Side-chain changes in an antibody Fv designed against glutathione peroxidase

The target is glutathione peroxidase, with the sequence: MAIHEHDCRTHRGEPFNLQALKGQVLLIVNVASRCGYTPQLRELERLYGRYRDRGFTVLAFPCNQFARQAPESALDFCAMSSSQYGVTFPIMQKVKVNGSQAHPLFKELKQHAPGVLGTTLIKWNFTKFLVGRDGRVIRRFAPGEGRDVLALALEEALDET

The starting Fv is: VH: QVQLQQSGPRLVRPSQTLSLTCAISGDSVSSKTAEWSWIRQSPSRGLEWLGRTYPYYPGINDYAVSVKSRITVNPDTSRNQFTLQLNSVTPEDTALYYCARQGGDEIPSAFAYWGQGTLVTVSS VL: QSALTQPASVSGSPGQSITISCTGTSSDVGYDDDVTWYQQHPDKAPKVLLYYVDERASGVSSRFSGSKSGNTASLTISGLQAEDQADYHCSSLLNDYHEVFGGGTKLTVL

Structure prediction before any mutation:
Amino acid sequence: MAIHEHDCRTHRGEPFNLQALKGQVLLIVNVASRCGYTPQLRELERLYGRYRDRGFTVLAFPCNQFARQAPESALDFCAMSSSQYGVTFPIMQKVKVNGSQAHPLFKELKQHAPGVLGTTLIKWNFTKFLVGRDGRVIRRFAPGEGRDVLALALEEALDET
Amino acid sequence: QVQLQQSGPRLVRPSQTLSLTCAISGDSVSSKTAEWSWIRQSPSRGLEWLGRTYPYYPGINDYAVSVKSRITVNPDTSRNQFTLQLNSVTPEDTALYYCARQGGDEIPSAFAYWGQGTLVTVSS
Amino acid sequence: QSALTQPASVSGSPGQSITISCTGTSSDVGYDDDVTWYQQHPDKAPKVLLYYVDERASGVSSRFSGSKSGNTASLTISGLQAEDQADYHCSSLLNDYHEVFGGGTKLTVL
């Protein structure tokens, strides 16, 4: 899998060393600031806090493609997420996730973990992709899928060598 | 199916406030996957986006620069509707006014559902 | 004056292809892939044809295609049919929040 080979940037536009995350389980999420699901930032922080010492990281990418619910800069998104939701996991560059200018990371994620009925299109904010320690894309989760389903999949991924 | 039903006056005098209502059926104004806008259309200006309300953040609206000093868009969850108020109107505000839903289905960045339109004339 | 520039009218014969342009600036059409095309028949609200420059909405014929180069987006309609006679509007996004529209193009099918 080429997940760790993608050129990703932080919320400040600085290169992010994705290669340093080899061996960790990743949850890669497109996020927004003005969405009914935005309180999930707090839930993601709880998940990160619970599992980080077992080799788990959340990578959150702001995206304005879904009803203009993330119009601010990635820098402002990071400030909001820290102050309002206590987020400590990486906030990344603002990206497109659909269309010809979608970030290559999301193009690969969508291809290897298609949605319901085999569609690759990301349908809304807070779509999540679970990536195993070896870089294999395990599955995606819709924004409304239950916490227990995600936590179970995460535990299974963490237990793999 | 989502339907947007508009109501409000069709004639407004200059300097008064234009008030329109958009009632929603088949969805909730508090939908987690949609935003609600007002758009108007005139022969001279074509389509013109006026403003958007975010149902979970009603104090944080986006308004077009041309009208931001005069416009208010508010959701009303108890009646499942949202409203437009445009203050201090002039004859240049004469237009066909639409409410519209942005997001929701497979078309997350576009206005896929529109009201029937209300032609508002501003004159003495 | 509309924020985006479209030709006022375009015409073609059944079976032909036509292209409608939509020119903005580096801050809207030229900034990213936030370009949408709408079809509007008389006395009807606009209907989405394409979004993200070239993504067809559900149920839209493959005769409709889109492209963009620099600050200009294009809608191409191939195999023109009588029902394609309508107004066509482009839209884009300025400063990540402000929707902007073209002035509209009237397509006549001869």

The site consists mostly of loops. In the starting model, the heavy chain covers target residues Arg34, Gly36, Tyr37 and Trp124, while the light chain reaches Lys94, Lys96 and their neighbours. Both chains meet the stretch from Asn64 to Gln69, converging on Arg68.

Binder residues carry the prefix H: (heavy) or L: (light), target residues have none, and numbering is sequential along each chain. Nothing here rests on measurement; all structures and outcomes are computed.

Round 1. The change is H:glycine 104 to tryptophan, in CDR-H3, where the glycine only grazes Trp124. The variant is a far poorer predicted binder than the start, which remains the current lead. It cannot be placed reliably on the target. The loop may need glycine's flexibility or lack room for an indole ring.

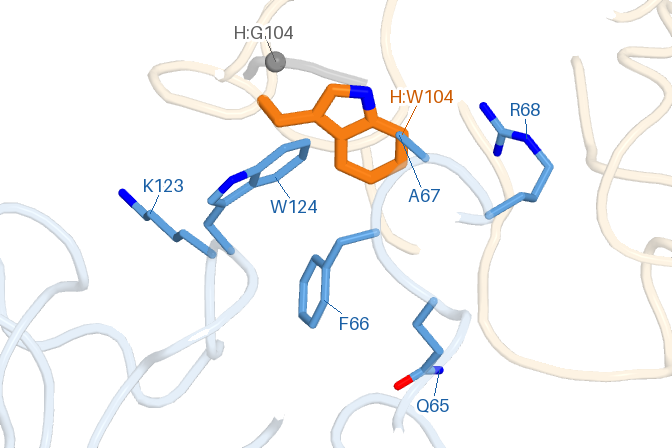
H:glycine 104 to tryptophan, with the old residue in gray, the new one in orange and target residues, including Phe66, Lys123 and Trp124, in blue. Throughout, dashed lines are the polar contacts of just the one model drawn; only those that persist from model to model count as bonds in the text.

Round 2. L:aspartate 32, a CDR-L1 residue lying against Lys96 in a salt bridge, changes to phenylalanine. This is expected to reduce affinity sharply. No dependable binding geometry emerges, but replacing a carboxylate with a bulky nonpolar ring is plausibly costly beside a lysine.

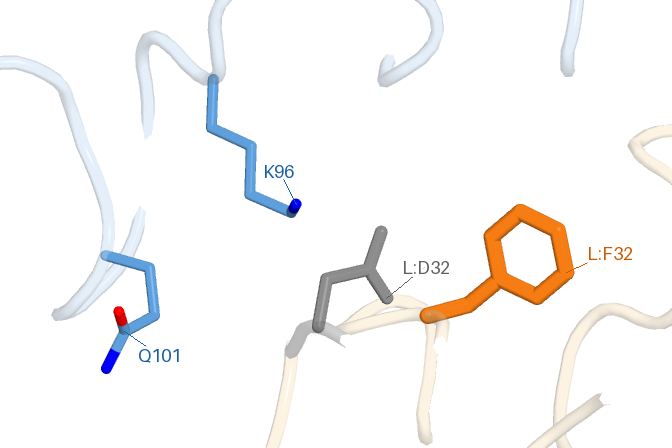
L:aspartate 32 to phenylalanine, with target Lys96 and Gln101.

Round 3. In CDR-H1, H:threonine 33, which rests against Trp124, changes to valine. Predicted binding is essentially unchanged, and threonine stays. Valine keeps the Trp124 contact, suggesting that the shared branched shape matters more than the hydroxyl.

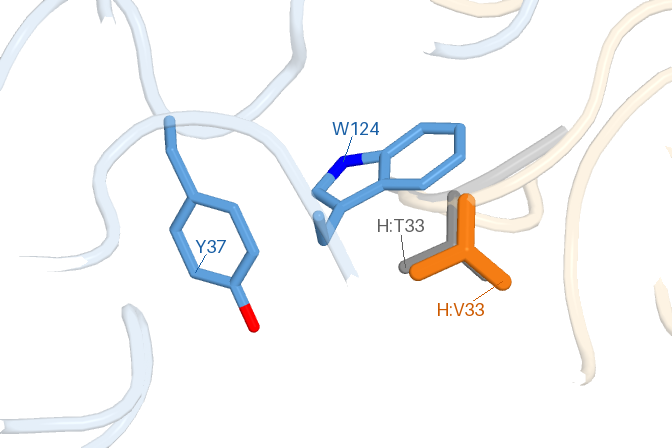
H:threonine 33 to valine, with target Tyr37 and Trp124.

Round 4. The change is L:tyrosine 52 to phenylalanine, in CDR-L2. The tyrosine contacts Gln65 and Asn98 and hydrogen-bonds to the Gln65 backbone. The modelled interaction gets stronger, and this variant becomes the current lead. Phenylalanine retains the ring contacts without the hydrogen bond, which perhaps did not repay the cost of removing water from the hydroxyl.

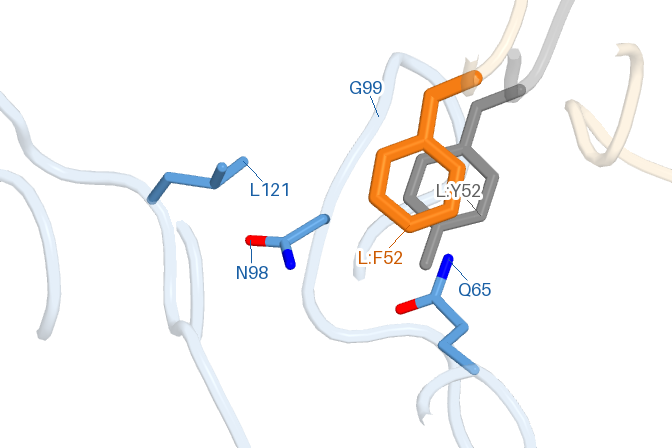
L:tyrosine 52 to phenylalanine, with target Gln65, Asn98, Gly99 and Leu121.

Round 5. H:aspartate 105, in CDR-H3 and without a lasting target contact, changes to glutamate. The predicted effect is strongly negative, and the current lead stands. The variant has no reliably modelled complex, and the contacts do not explain why an extra methylene costs so much here.

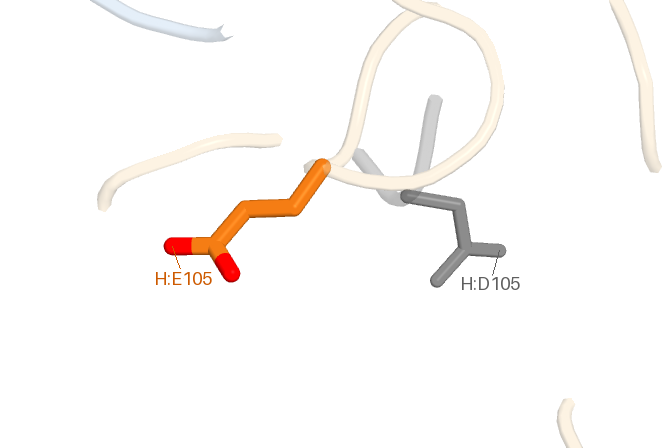
H:aspartate 105 to glutamate, overlaid on the earlier design's pose, with no target residue near enough to draw.

Round 6. The change is H:glutamate 35 to threonine, in CDR-H1. The glutamate touches Ala67 and Gln69, hydrogen-bonding to the latter. The result is a better predicted binder and is carried forward. Threonine still touches both residues but bonds to the Ala67 backbone instead. A short, neutral side chain probably fits this loop more comfortably than a long, charged one.

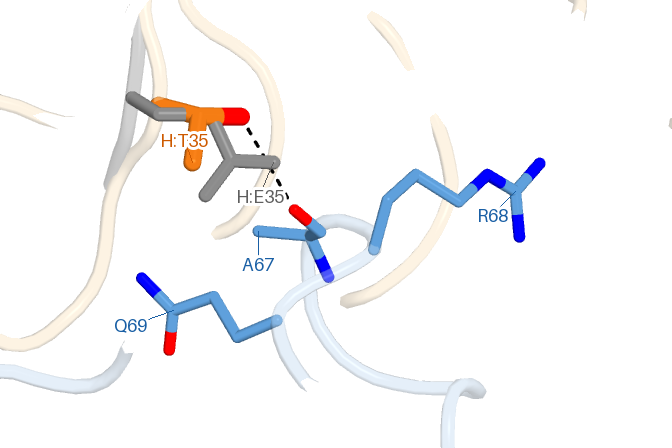
H:glutamate 35 to threonine, with target Ala67, Arg68 and Gln69.

Round 7. In CDR-H2, H:arginine 52 changes to tryptophan. The arginine lies against Arg68, bringing like charges close together. The modelled interaction gets much weaker, so arginine stays. Without a trustworthy model of the complex the cause is uncertain, though a rigid indole may fit badly enough to outweigh any relief of repulsion.

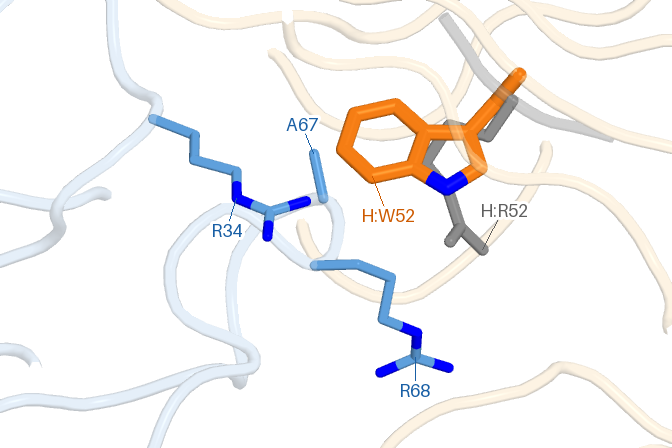
H:arginine 52 to tryptophan, overlaid on the earlier design's pose, with target Arg34, Ala67 and Arg68.

Round 8. The change is H:tyrosine 54 to tryptophan, also in CDR-H2. The tyrosine contacts Arg34, Arg68 and Gln69 and hydrogen-bonds to the Arg68 backbone. A large reduction in affinity is expected, and the change is dropped. Tryptophan keeps Arg34 and Gln69 but loses Arg68, while H:Tyr57 loses a hydrogen bond to the Cys35 backbone. Tyrosine's size and hydroxyl appear well matched to this spot.

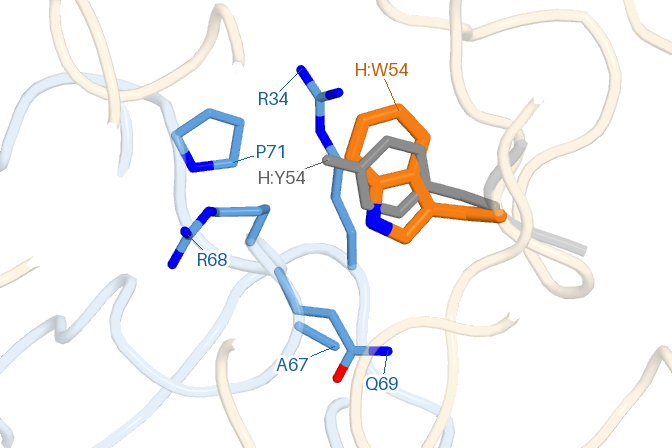
H:tyrosine 54 to tryptophan, with target residues including Arg34, Arg68 and Gln69.

Round 9. L:aspartate 32, the salt-bridge partner of Lys96, changes to threonine. The variant is a poorer predicted binder than the current lead and is set aside. Threonine only brushes Lys96 and cannot form the bridge. Taken with round 2, this suggests that negative charge is useful here.

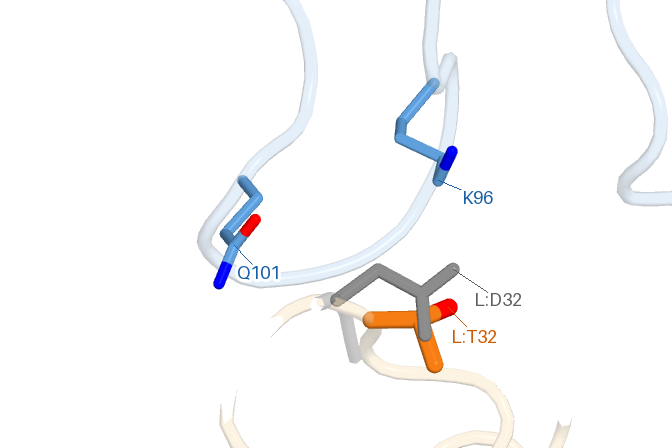
L:aspartate 32 to threonine, with target Lys96 and Gln101.

Round 10. The change is L:valine 53 to aspartate, at a CDR-L2 position with no consistent target contact. It is expected to enhance affinity and joins the current lead. Aspartate hydrogen-bonds to the backbone and side chain of Ser100, as L:Asp33 gives up its own bonds to that residue. L:Asp34 gains a hydrogen bond to Gln65, and L:Asp32 loses its close packing with Lys96. The benefit likely reflects a new polar anchor within this rearranged network.

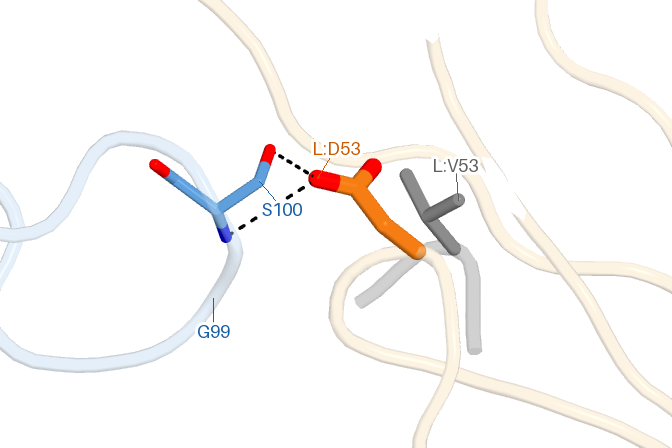
L:valine 53 to aspartate, with target Gly99 and Ser100.

Round 11. H:arginine 52, still alongside Arg68, changes to tryptophan in the updated lead. The predicted effect is large and negative, and arginine is retained. This time tryptophan is modelled against Arg68, but H:Tyr54 shifts from Arg34 toward Cys35 and Gly36. The hydrogen bonds from H:Thr35 and H:Tyr54 to the backbone of Ala67 and Arg68 disappear. The bulky ring seems to displace its neighbours, and a new bond from H:Gln102 to Arg68 does not compensate.

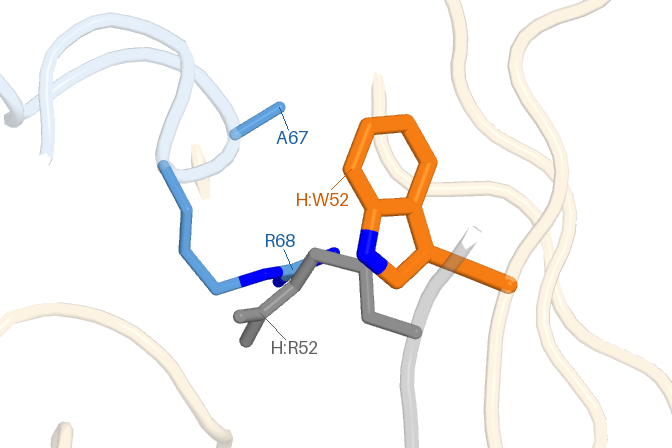
H:arginine 52 to tryptophan, with target Ala67 and Arg68.

Round 12. Two changes come together: H:tyrosine 56 to serine in CDR-H2 and L:glutamate 99 to glutamine in CDR-L3. The tyrosine covers Gly36, and the glutamate forms a salt bridge with Arg68. The modelled interaction gets far weaker, and neither is kept. Serine only skims Cys35 and Gly36, and glutamine makes scant contact with Arg68. Lost packing, lost charge pairing or both could be responsible.

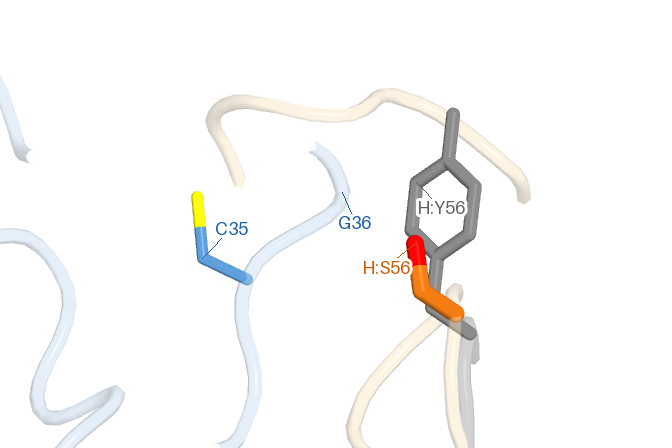
H:tyrosine 56 to serine, with target Cys35 and Gly36.

Round 13. L:leucine 93, which leans on Arg68 from CDR-L3, changes to threonine. The predicted effect is about neutral, and leucine stays. Threonine preserves the contact, so the position appears to tolerate a smaller, more polar side chain.

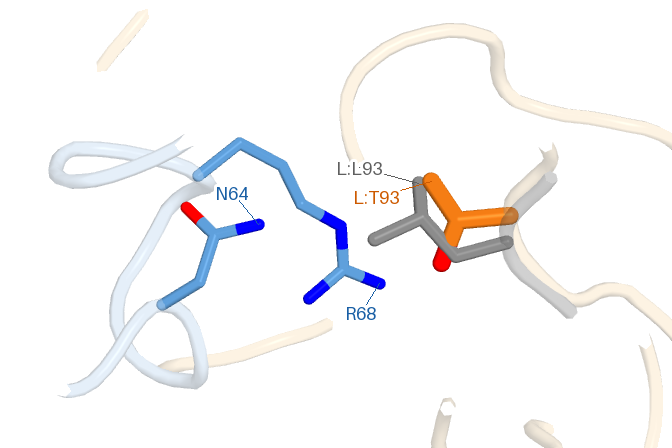
L:leucine 93 to threonine, with target Asn64 and Arg68.

Round 14. The changes are H:tyrosine 56 to glutamine and H:aspartate 105 to glutamate. The tyrosine sits against Gly36, while the aspartate now has marginal contact with Lys123. The pair gives a better predicted binder, which becomes the current lead. Glutamine maintains the Gly36 contact, and glutamate reaches Trp124. That added contact may help, but neither change can be credited alone. Because the same glutamate fares badly in round 5, its effect seems to depend on the rest of the design.

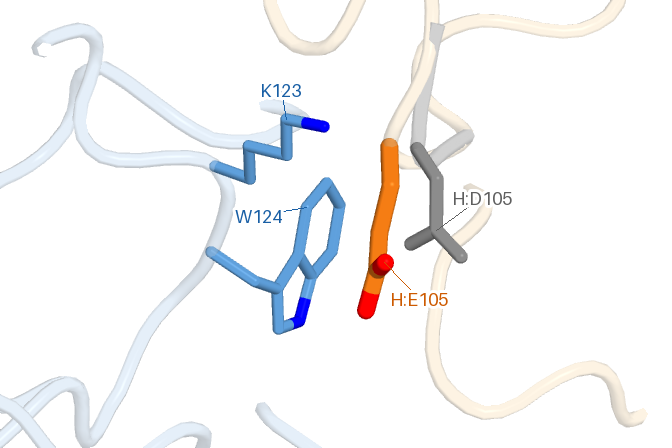
H:aspartate 105 to glutamate, with target Lys123 and Trp124.

Round 15. The changes are L:tyrosine 51 to methionine in the framework and L:aspartate 96 to methionine in CDR-L3. The tyrosine just reaches Leu121. The aspartate forms a salt bridge with Lys94, touches Pro71 and bonds through its backbone to Asn64. The pair is expected to reduce affinity and is not kept. L:Met51 remains peripheral, while L:Met96 keeps Asn64 and Pro71 but loses the bridge. Contacts also shift elsewhere, including H:Glu105 leaving Trp124. The lost charge pair is a plausible cause, though the two changes cannot be separated.

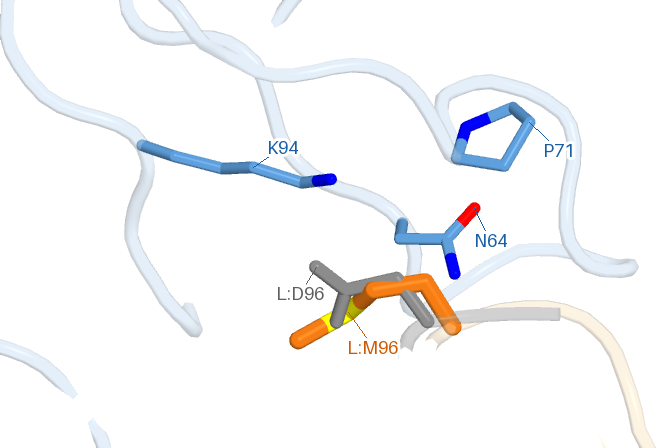
L:aspartate 96 to methionine, with target Asn64, Pro71 and Lys94.

The best design overall comes from round 14 and is a far better predicted binder than the start, with a confidently modelled interface. It carries H:Thr35, H:Gln56, H:Glu105, L:Phe52 and L:Asp53.

Its sequence is: VH: QVQLQQSGPRLVRPSQTLSLTCAISGDSVSSKTATWSWIRQSPSRGLEWLGRTYPQYPGINDYAVSVKSRITVNPDTSRNQFTLQLNSVTPEDTALYYCARQGGEEIPSAFAYWGQGTLVTVSS VL: QSALTQPASVSGSPGQSITISCTGTSSDVGYDDDVTWYQQHPDKAPKVLLYFDDERASGVSSRFSGSKSGNTASLTISGLQAEDQADYHCSSLLNDYHEVFGGGTKLTVL

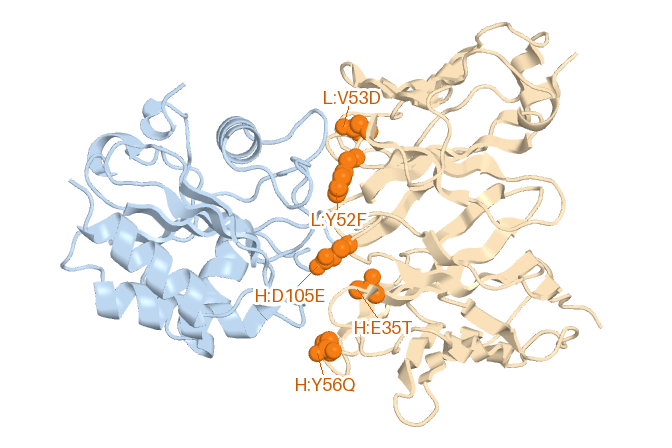
The whole final complex, with the target pale blue, the binder pale orange and side chains that differ from the start as orange spheres.

The predictions favor a binder that fits closely around Ala67 and Arg68. H:Thr35, H:Tyr54 and the main chain of H:Pro108 hydrogen-bond to this loop's backbone, while H:Arg52, L:Leu93 and L:Glu99 surround the arginine. They also favor acidic partners for the target's basic residues: H:Asp62 for Arg34, L:Glu99 for Arg68, L:Asp96 for Lys94 and a CDR-L1 aspartate for Lys96. Only the last pairing is probed by single changes, at L:Asp32, and L:Asp33 supplies that bridge in the final model.

Elsewhere, the models prefer phenylalanine to tyrosine at L:52, beside Gln65 and Asn98, and a hydrogen-bonding aspartate at L:53, facing Ser100. Either threonine or valine at H:33 suits Trp124. Glutamine at H:56 and glutamate at H:105 are supported only as a pair. The predictions argue against tryptophan at H:52, H:54 or H:104, and against neutralizing the acids that face the target's lysines and Arg68.